Student: One arginine in a loop of the target meets the nanobody in three ways: backbone pairing, a further hydrogen bond and packing. The target is pyruvate phosphate dikinase (PpdK) from environmental samples, possibly just one domain of it.

The target sequence is: MVFGNMGNDSATGVVFTRNGQNGIKEIEGEYLLNAQGEDVVAGVRTGKEILMLRKDMSKSYNELSNACKKLERHFREPQDIEFTIEQGKFYLLQTRTAKMSAAALIKTSVDMVKEN

The starting nanobody is: QVQLVESGGGLVQAGGSLRLSCAASGYGFRILWNGWYRQAPGKERELVAGITVAEGLTYYADSVKGRFTISRDNAKNTVYLQMNSLKPEDTAVYYCAAIVLQGRLLQYWGQGTQVTVSS

Computed backbone of the complex, before any changes:
Amino acid sequence: MVFGNMGNDSATGVVFTRNGQNGIKEIEGEYLLNAQGEDVVAGVRTGKEILMLRKDMSKSYNELSNACKKLERHFREPQDIEFTIEQGKFYLLQTRTAKMSAAALIKTSVDMVKEN
Amino acid sequence: QVQLVESGGGLVQAGGSLRLSCAASGYGFRILWNGWYRQAPGKERELVAGITVAEGLTYYADSVKGRFTISRDNAKNTVYLQMNSLKPEDTAVYYCAAIVLQGRLLQYWGQGTQVTVSS
Repeated sequence: MVFGNMGNDSATGVVFTRNGQNGIKEIEGEYLLNAQGEDVVAGVRTGKEILMLRKDMSKSYNELSNACKKLERHFREPQDIEFTIEQGKFYLLQTRTAKMSAAALIKTSVDMVKEN
Repeated sequence: QVQLVESGGGLVQAGGSLRLSCAASGYGFRILWNGWYRQAPGKERELVAGITVAEGLTYYADSVKGRFTISRDNAKNTVYLQMNSLKPEDTAVYYCAAIVLQGRLLQYWGQGTQVTVSS
């Protein structure tokens, strides 16, 4: 659900198209809601698990999920993605080849051959 | 650790202007988004303006649209808030914030700078 014009329509986050530790094909990452008031009291605020974005901003989560699929298909390798959501719209800021553990690299390489 | 330092606050008469600056220092981080928040006595801190670093997309609260402008100098890692046509209701402590990537996603806050607008 997207908050209205109270400044809660925006988020900033990072995602990995596959788990970097074990290589499982699951979106992993973090995000922060830019305008969330309770967060401005503490010193350093840390990100929320990306799956919680589905509850906070379901439409934007769907756009993110679709972007992850497109980028993996295009680059034919897992991607690390930086994004923002502004006024309910998803923006890709940057993408790059994901850093993965040795185990994750092996699993991902095998899996992606099978997927093609 | 990232450190954010605000400057440029002060006392100004209604209709006047102020320019706030927020310089980021530290190591091993990359800023994804900057925001300016304000908090008046007895009120919750509110997001006033925001800007993405990569695309330069901006956000403004309705109460400040047309009067405030957020901008960045990427070379200096500094974000600015130009405040024009100031009103007494703009009186608040203004806080700079940055959402950064530093191993993980983190948000840092400045110490705040007082802006007082007299009628």

Numbering runs sequentially along each chain, with no antibody scheme. How do the two fit together?

Tutor: That arginine is target R45, and its partner is binder Q107 in CDR3. Nearby, binder L105 pairs with the backbone of target G47, while CDR1 and CDR2 lie against the target's strands. All structures and binding effects here are computed estimates, untested by experiment. Each variant is compared with the baseline, the best design so far.

Student: Does binder W33→R improve, impair or maintain binding?

Tutor: It is predicted to improve it. In CDR1, the tryptophan rests against target N34. Arginine keeps that contact and adds a salt bridge to target E86, so the gain plausibly comes from placing a positive charge within reach of that acid. R33 joins the baseline.

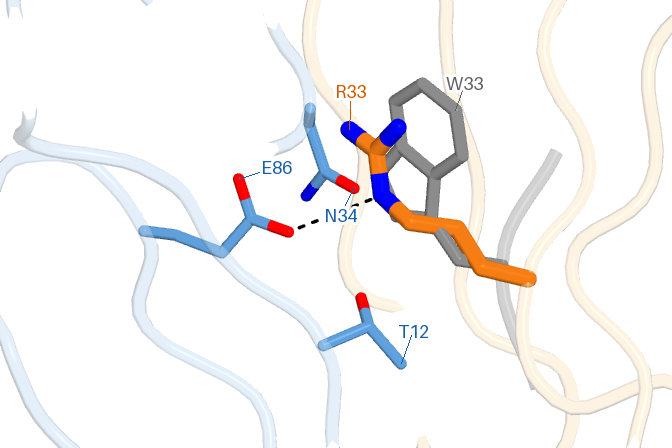
W33→R beside target T12, N34 and E86, with the old side chain gray, the new one orange and target residues blue. Here and below, any dashes link polar atoms that lie close in one sampled model; the text follows the consensus of the predictions, so the two can differ.

Student: Up, down or flat: how does A54→W affect binding?

Tutor: Sharply down, in the prediction. This CDR2 alanine only grazes target L93, and with tryptophan the nanobody has no reliable modelled placement. There may be too little room for the rings, though no dependable structure shows that. A54 stays.

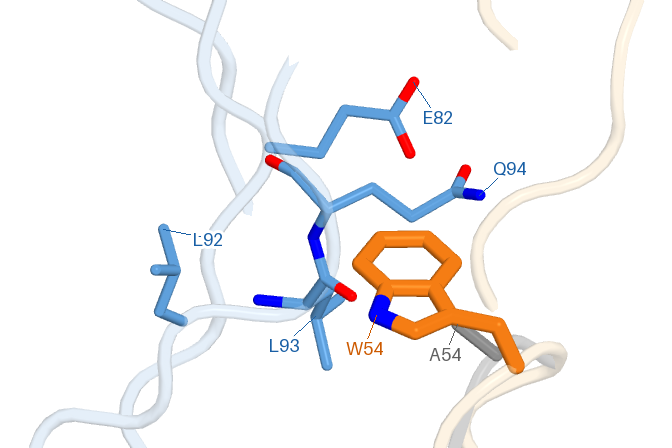
A54→W overlaid on the baseline pose, near target E82, L93 and Q94.

Student: Which direction does binding move with Q107→Y?

Tutor: Predicted binding moves far downward. Glutamine makes that three-way contact with target R45, whereas the tyrosine variant yields no trustworthy pose. Tyrosine has the same backbone atoms, so the likely difficulty is fitting a rigid ring where a slim, polar side chain sits. Q107 stays.

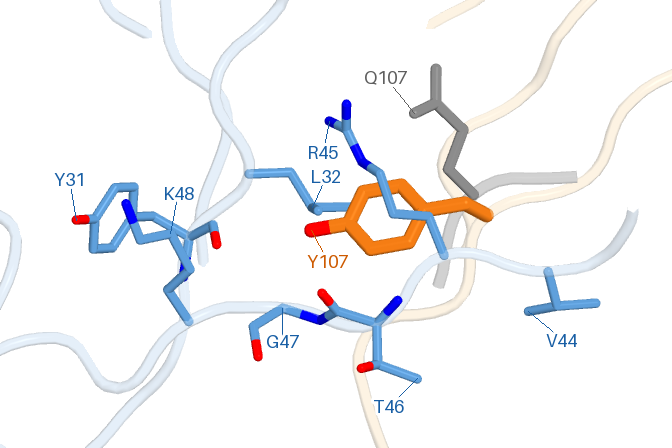
Q107→Y overlaid on the baseline pose, near target V44, R45 and T46.

Student: Would L106→W improve, impair or maintain binding?

Tutor: It is expected to impair it. This CDR3 leucine lies against target V44 and T46. Tryptophan touches both and also target R45, while binder R33 gains a hydrogen bond to target T84. These added contacts don't explain the decline, and the baseline keeps leucine.

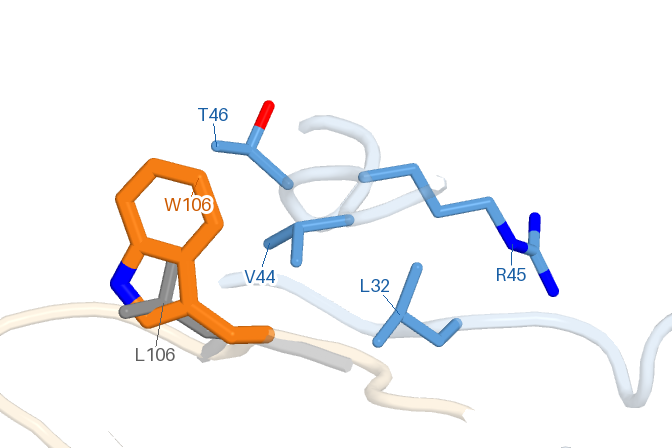
L106→W with target L32, V44, R45 and T46.

Student: Is binding up, down or flat with L101→K?

Tutor: About flat, as modelled. Leucine, in CDR3, contacts target V14. Lysine instead forms a salt bridge with target D80 but comes close to the positive target R96. Elsewhere, binder W109 picks up target G43. The gains may be offset by repulsion and lost hydrophobic contact, and the mutation is not carried forward.

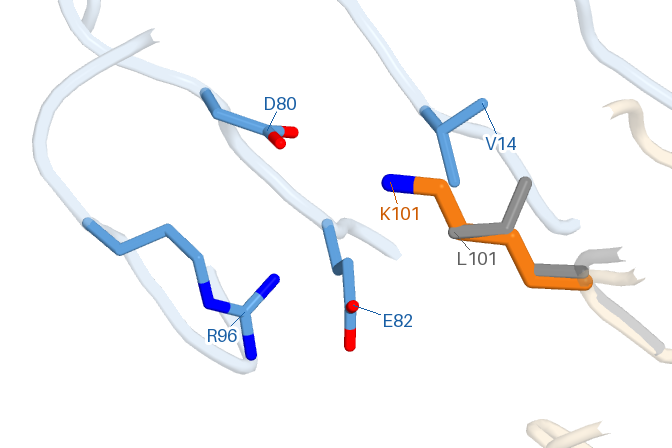
L101→K among target V14, D80, E82 and R96.

Student: Which way does L106→G move binding?

Tutor: Downward, by prediction. Glycine gives up leucine's packing against target V44 and T46 and merely brushes target L32 and R45. Binder R104 also loses its packing against target T46, although binder R33 gains a hydrogen bond to target T84. Leaving that loop surface uncovered is the probable cost. L106 stays.

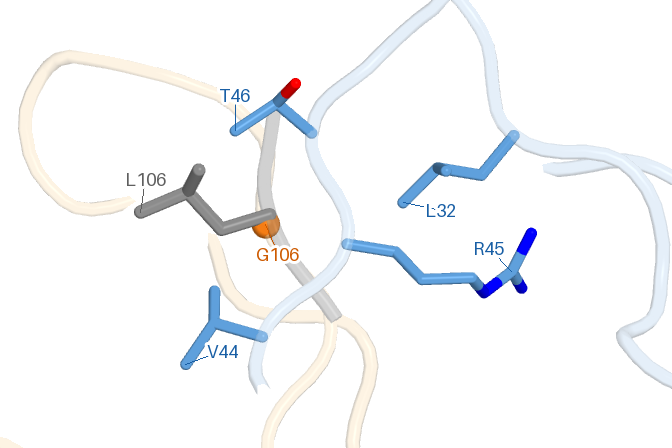
L106→G with target L32, V44, R45 and T46.

Student: Is L101→F likely to help, hurt or maintain binding?

Tutor: It is predicted to hurt. Phenylalanine keeps leucine's contact with target V14 and reaches target F16. Binder R30 gains a salt bridge to target D80 and packing against target R96, and binder L32 meets target V14, but binder T52 loses target T84. That mixed rearrangement doesn't clearly account for the result. L101 stays.

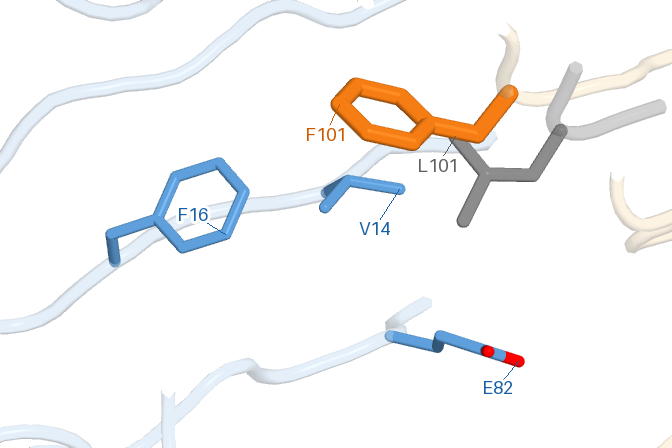
L101→F near target V14, F16 and E82.

Student: Up, down or flat for Y59→Q?

Tutor: Computed binding is roughly flat. The CDR2 tyrosine has no consistent partner on the target. Glutamine hydrogen-bonds to target S10 and lies against target E86. A new polar contact may only repay the cost of shedding water, which could explain the tie. The baseline is unchanged.

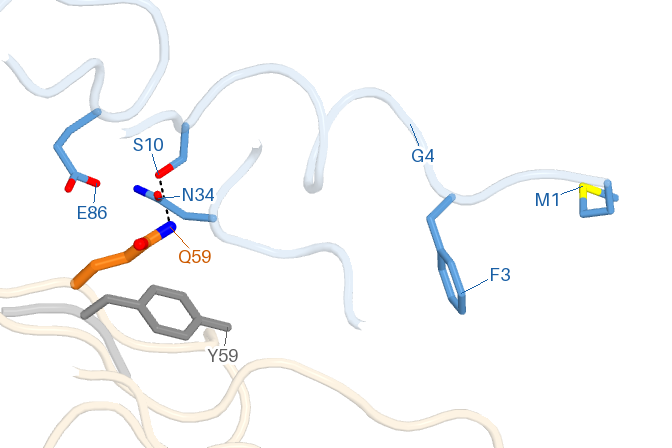
Y59→Q near target S10, N34 and E86.

Student: Where does binding go with L101→S?

Tutor: Downward, in the model. Leucine touches target V14, while the serine variant has no dependable pose from which to read contacts. Since lysine is tolerated and phenylalanine fares worse, this position may prefer a fairly long, nonaromatic side chain. Leucine remains.

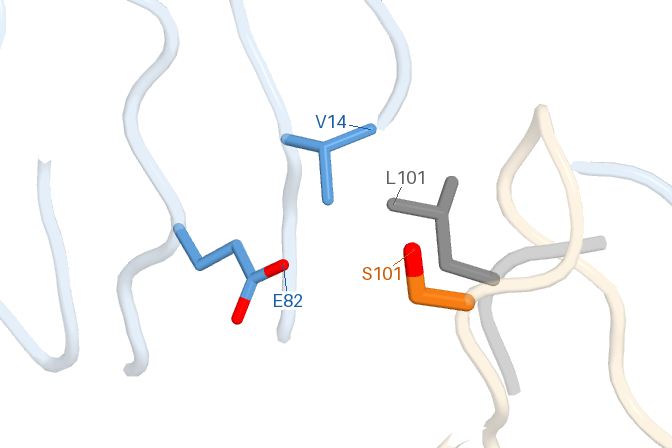
L101→S beside target V14 and E82.

Student: Does Y59→F improve, impair or maintain binding?

Tutor: The prediction is an improvement. Where tyrosine makes no lasting contact, phenylalanine settles against target E86 and Y91. Binder R33 gains packing with target T12, and binder T52 with target L93, while binder L101 loses target V14. Removing the hydroxyl seems to let the ring seat itself. Glutamine also touches target E86 without benefit, so the aromatic contact with target Y91 may be the difference. F59 joins R33 in the baseline.

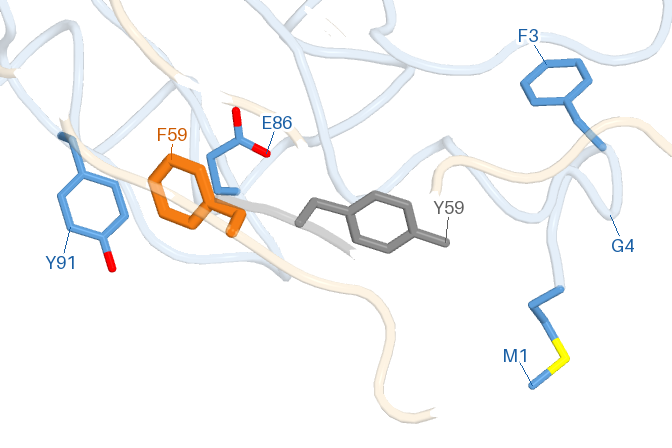
Y59→F near target F3, E86 and Y91.

Student: Does R104→N send binding up, down or leave it flat?

Tutor: Essentially flat, by prediction. This CDR3 arginine lies against target E30 and T46, forms a salt bridge with that glutamate and hydrogen-bonds to the backbone of target G47. Asparagine retains only the packing with target E30. The other contacts apparently add little net benefit, but with no gain from the mutation, R104 stays.

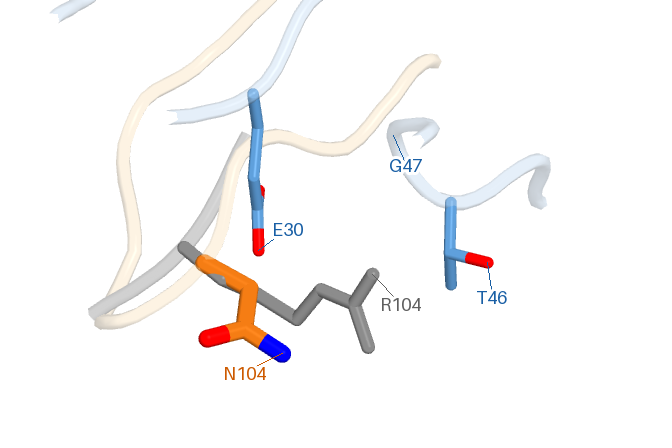
R104→N with target E30, T46 and G47.

Student: Which direction does binding take with R33→H?

Tutor: Steeply downward, as computed. In the current baseline, arginine rests on target T12 and pairs with target E86. With histidine, no convincing arrangement of the complex emerges. Histidine is shorter and mostly uncharged at neutral pH, so it probably cannot replace the salt bridge. R33 stays.

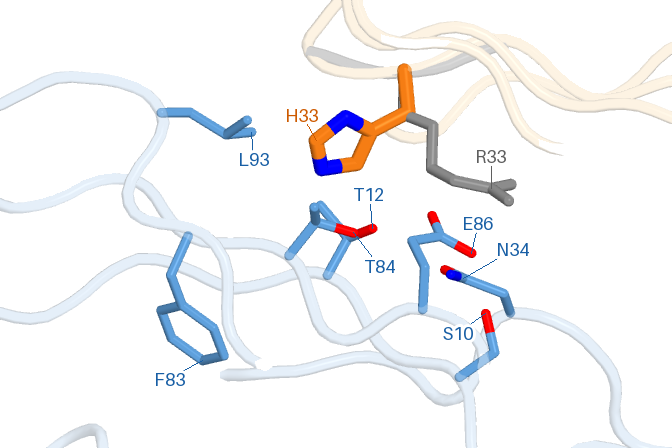
R33→H overlaid on the baseline pose, near target T12, N34 and E86.

Student: Should R30→V improve, impair or maintain binding?

Tutor: It is expected to impair it. This CDR1 arginine forms a salt bridge with target E82, despite lying near the positive target R96. Valine finds no regular partner. The attraction appears to outweigh the nearby repulsion, and the baseline keeps R30.

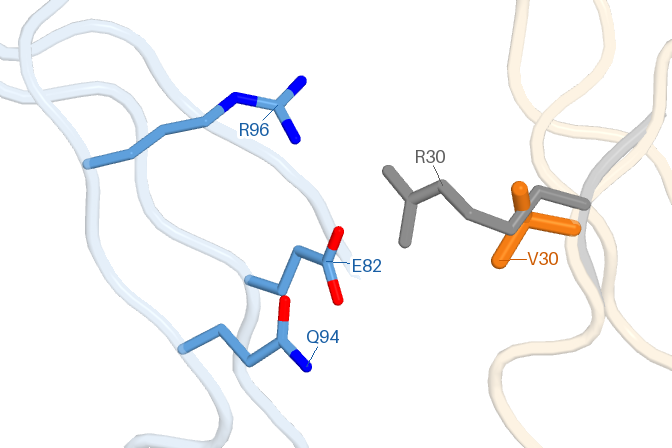
R30→V near target E82, Q94 and R96.

Student: And L106→Y: up, down or flat?

Tutor: Modelled binding stays about flat. Tyrosine covers target V44 and T46 as leucine does, and binder L105 gains contacts with target G13 and V14. With glycine and tryptophan both faring worse, this suggests a size window: enough side chain to cover the patch, but less bulk than a double ring. Leucine is retained.

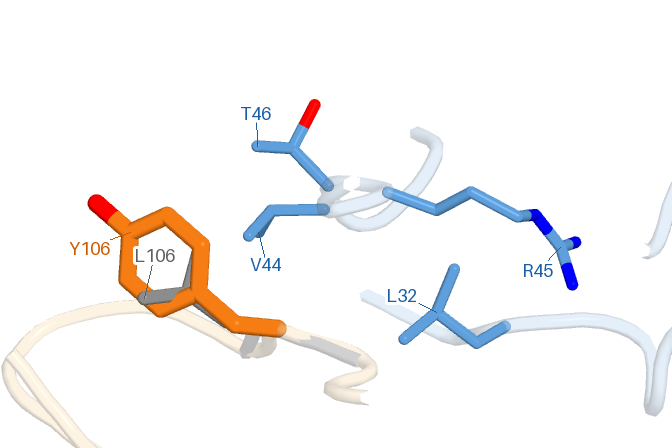
L106→Y with target L32, V44, R45 and T46.

Student: Which way does binding move with R33→T?

Tutor: Downward, in the prediction. Arginine's packing with target T12 and salt bridge to target E86 disappear, and the nanobody adopts a different pose in which threonine hydrogen-bonds to target S109. Tryptophan, histidine and threonine all trail arginine, which points to a need for reach and positive charge. R33 remains.

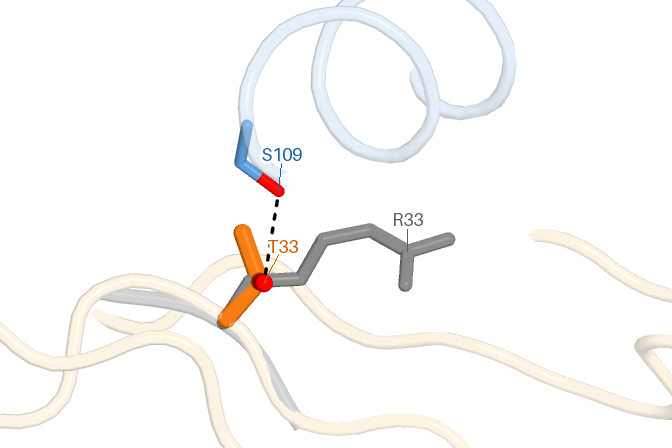
R33→T near target S109, with the baseline binder overlaid on the variant's pose.

Student: Does E55→G improve, impair or maintain binding?

Tutor: It is predicted to improve it. The CDR2 glutamate lies against target L93, whereas glycine makes no persistent contact, so contacts alone don't explain the gain. It may help to remove a charge from beside a hydrophobic residue, or glycine may let the loop relax. G55 enters the baseline.

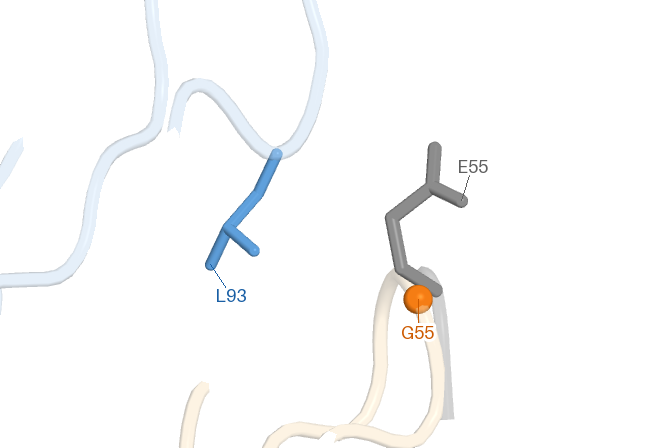
E55→G beside target L93.

Student: Which design comes out best overall?

Tutor: The one carrying W33→R, Y59→F and E55→G. Its predicted binding is far better than the starting design's, though confidence in the modelled interface is only moderate.

Its sequence is: QVQLVESGGGLVQAGGSLRLSCAASGYGFRILRNGWYRQAPGKERELVAGITVAGGLTFYADSVKGRFTISRDNAKNTVYLQMNSLKPEDTAVYYCAAIVLQGRLLQYWGQGTQVTVSS

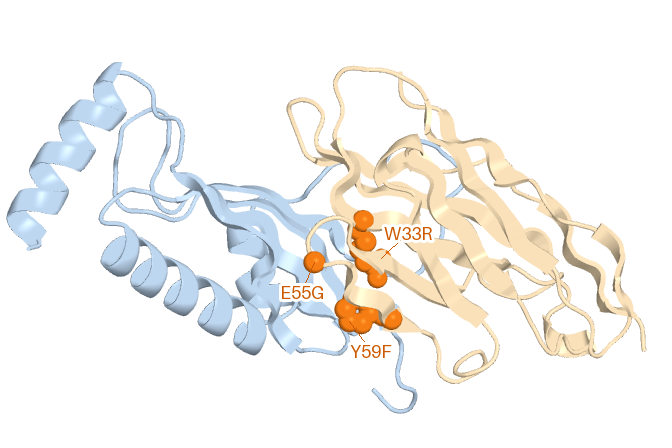
The final complex, with the target pale blue, the binder pale orange and the side chains changed from the start as orange spheres.

Student: So what does this target want from a binder?

Tutor: The predictions favor arginines at binder positions 30 and 33, reaching target E82 and E86 on the strands. Salt bridges are not all equal, though: the one from binder R104 can go with little predicted change.

In CDR2, they favor phenylalanine at 59 against target E86 and Y91, alanine over tryptophan at 54 beside target L93, and glycine over glutamate at 55.

In CDR3, they favor keeping Q107 paired with target R45, and leucine or tyrosine at 106 across target V44 and T46. Leucine or lysine suits position 101. Binder L105, against target E30, Y31 and L32, and binder W109, against target V40, are in both the starting and final interfaces, but no variant tests their importance.

The mutations to avoid, on these predictions, put bulky rings at binder positions 54, 101 or 107, serine at 101, or glycine or tryptophan at 106, or swap either CDR1 arginine for a shorter, neutral residue. Matching size and charge to each patch appears to matter more than adding contacts.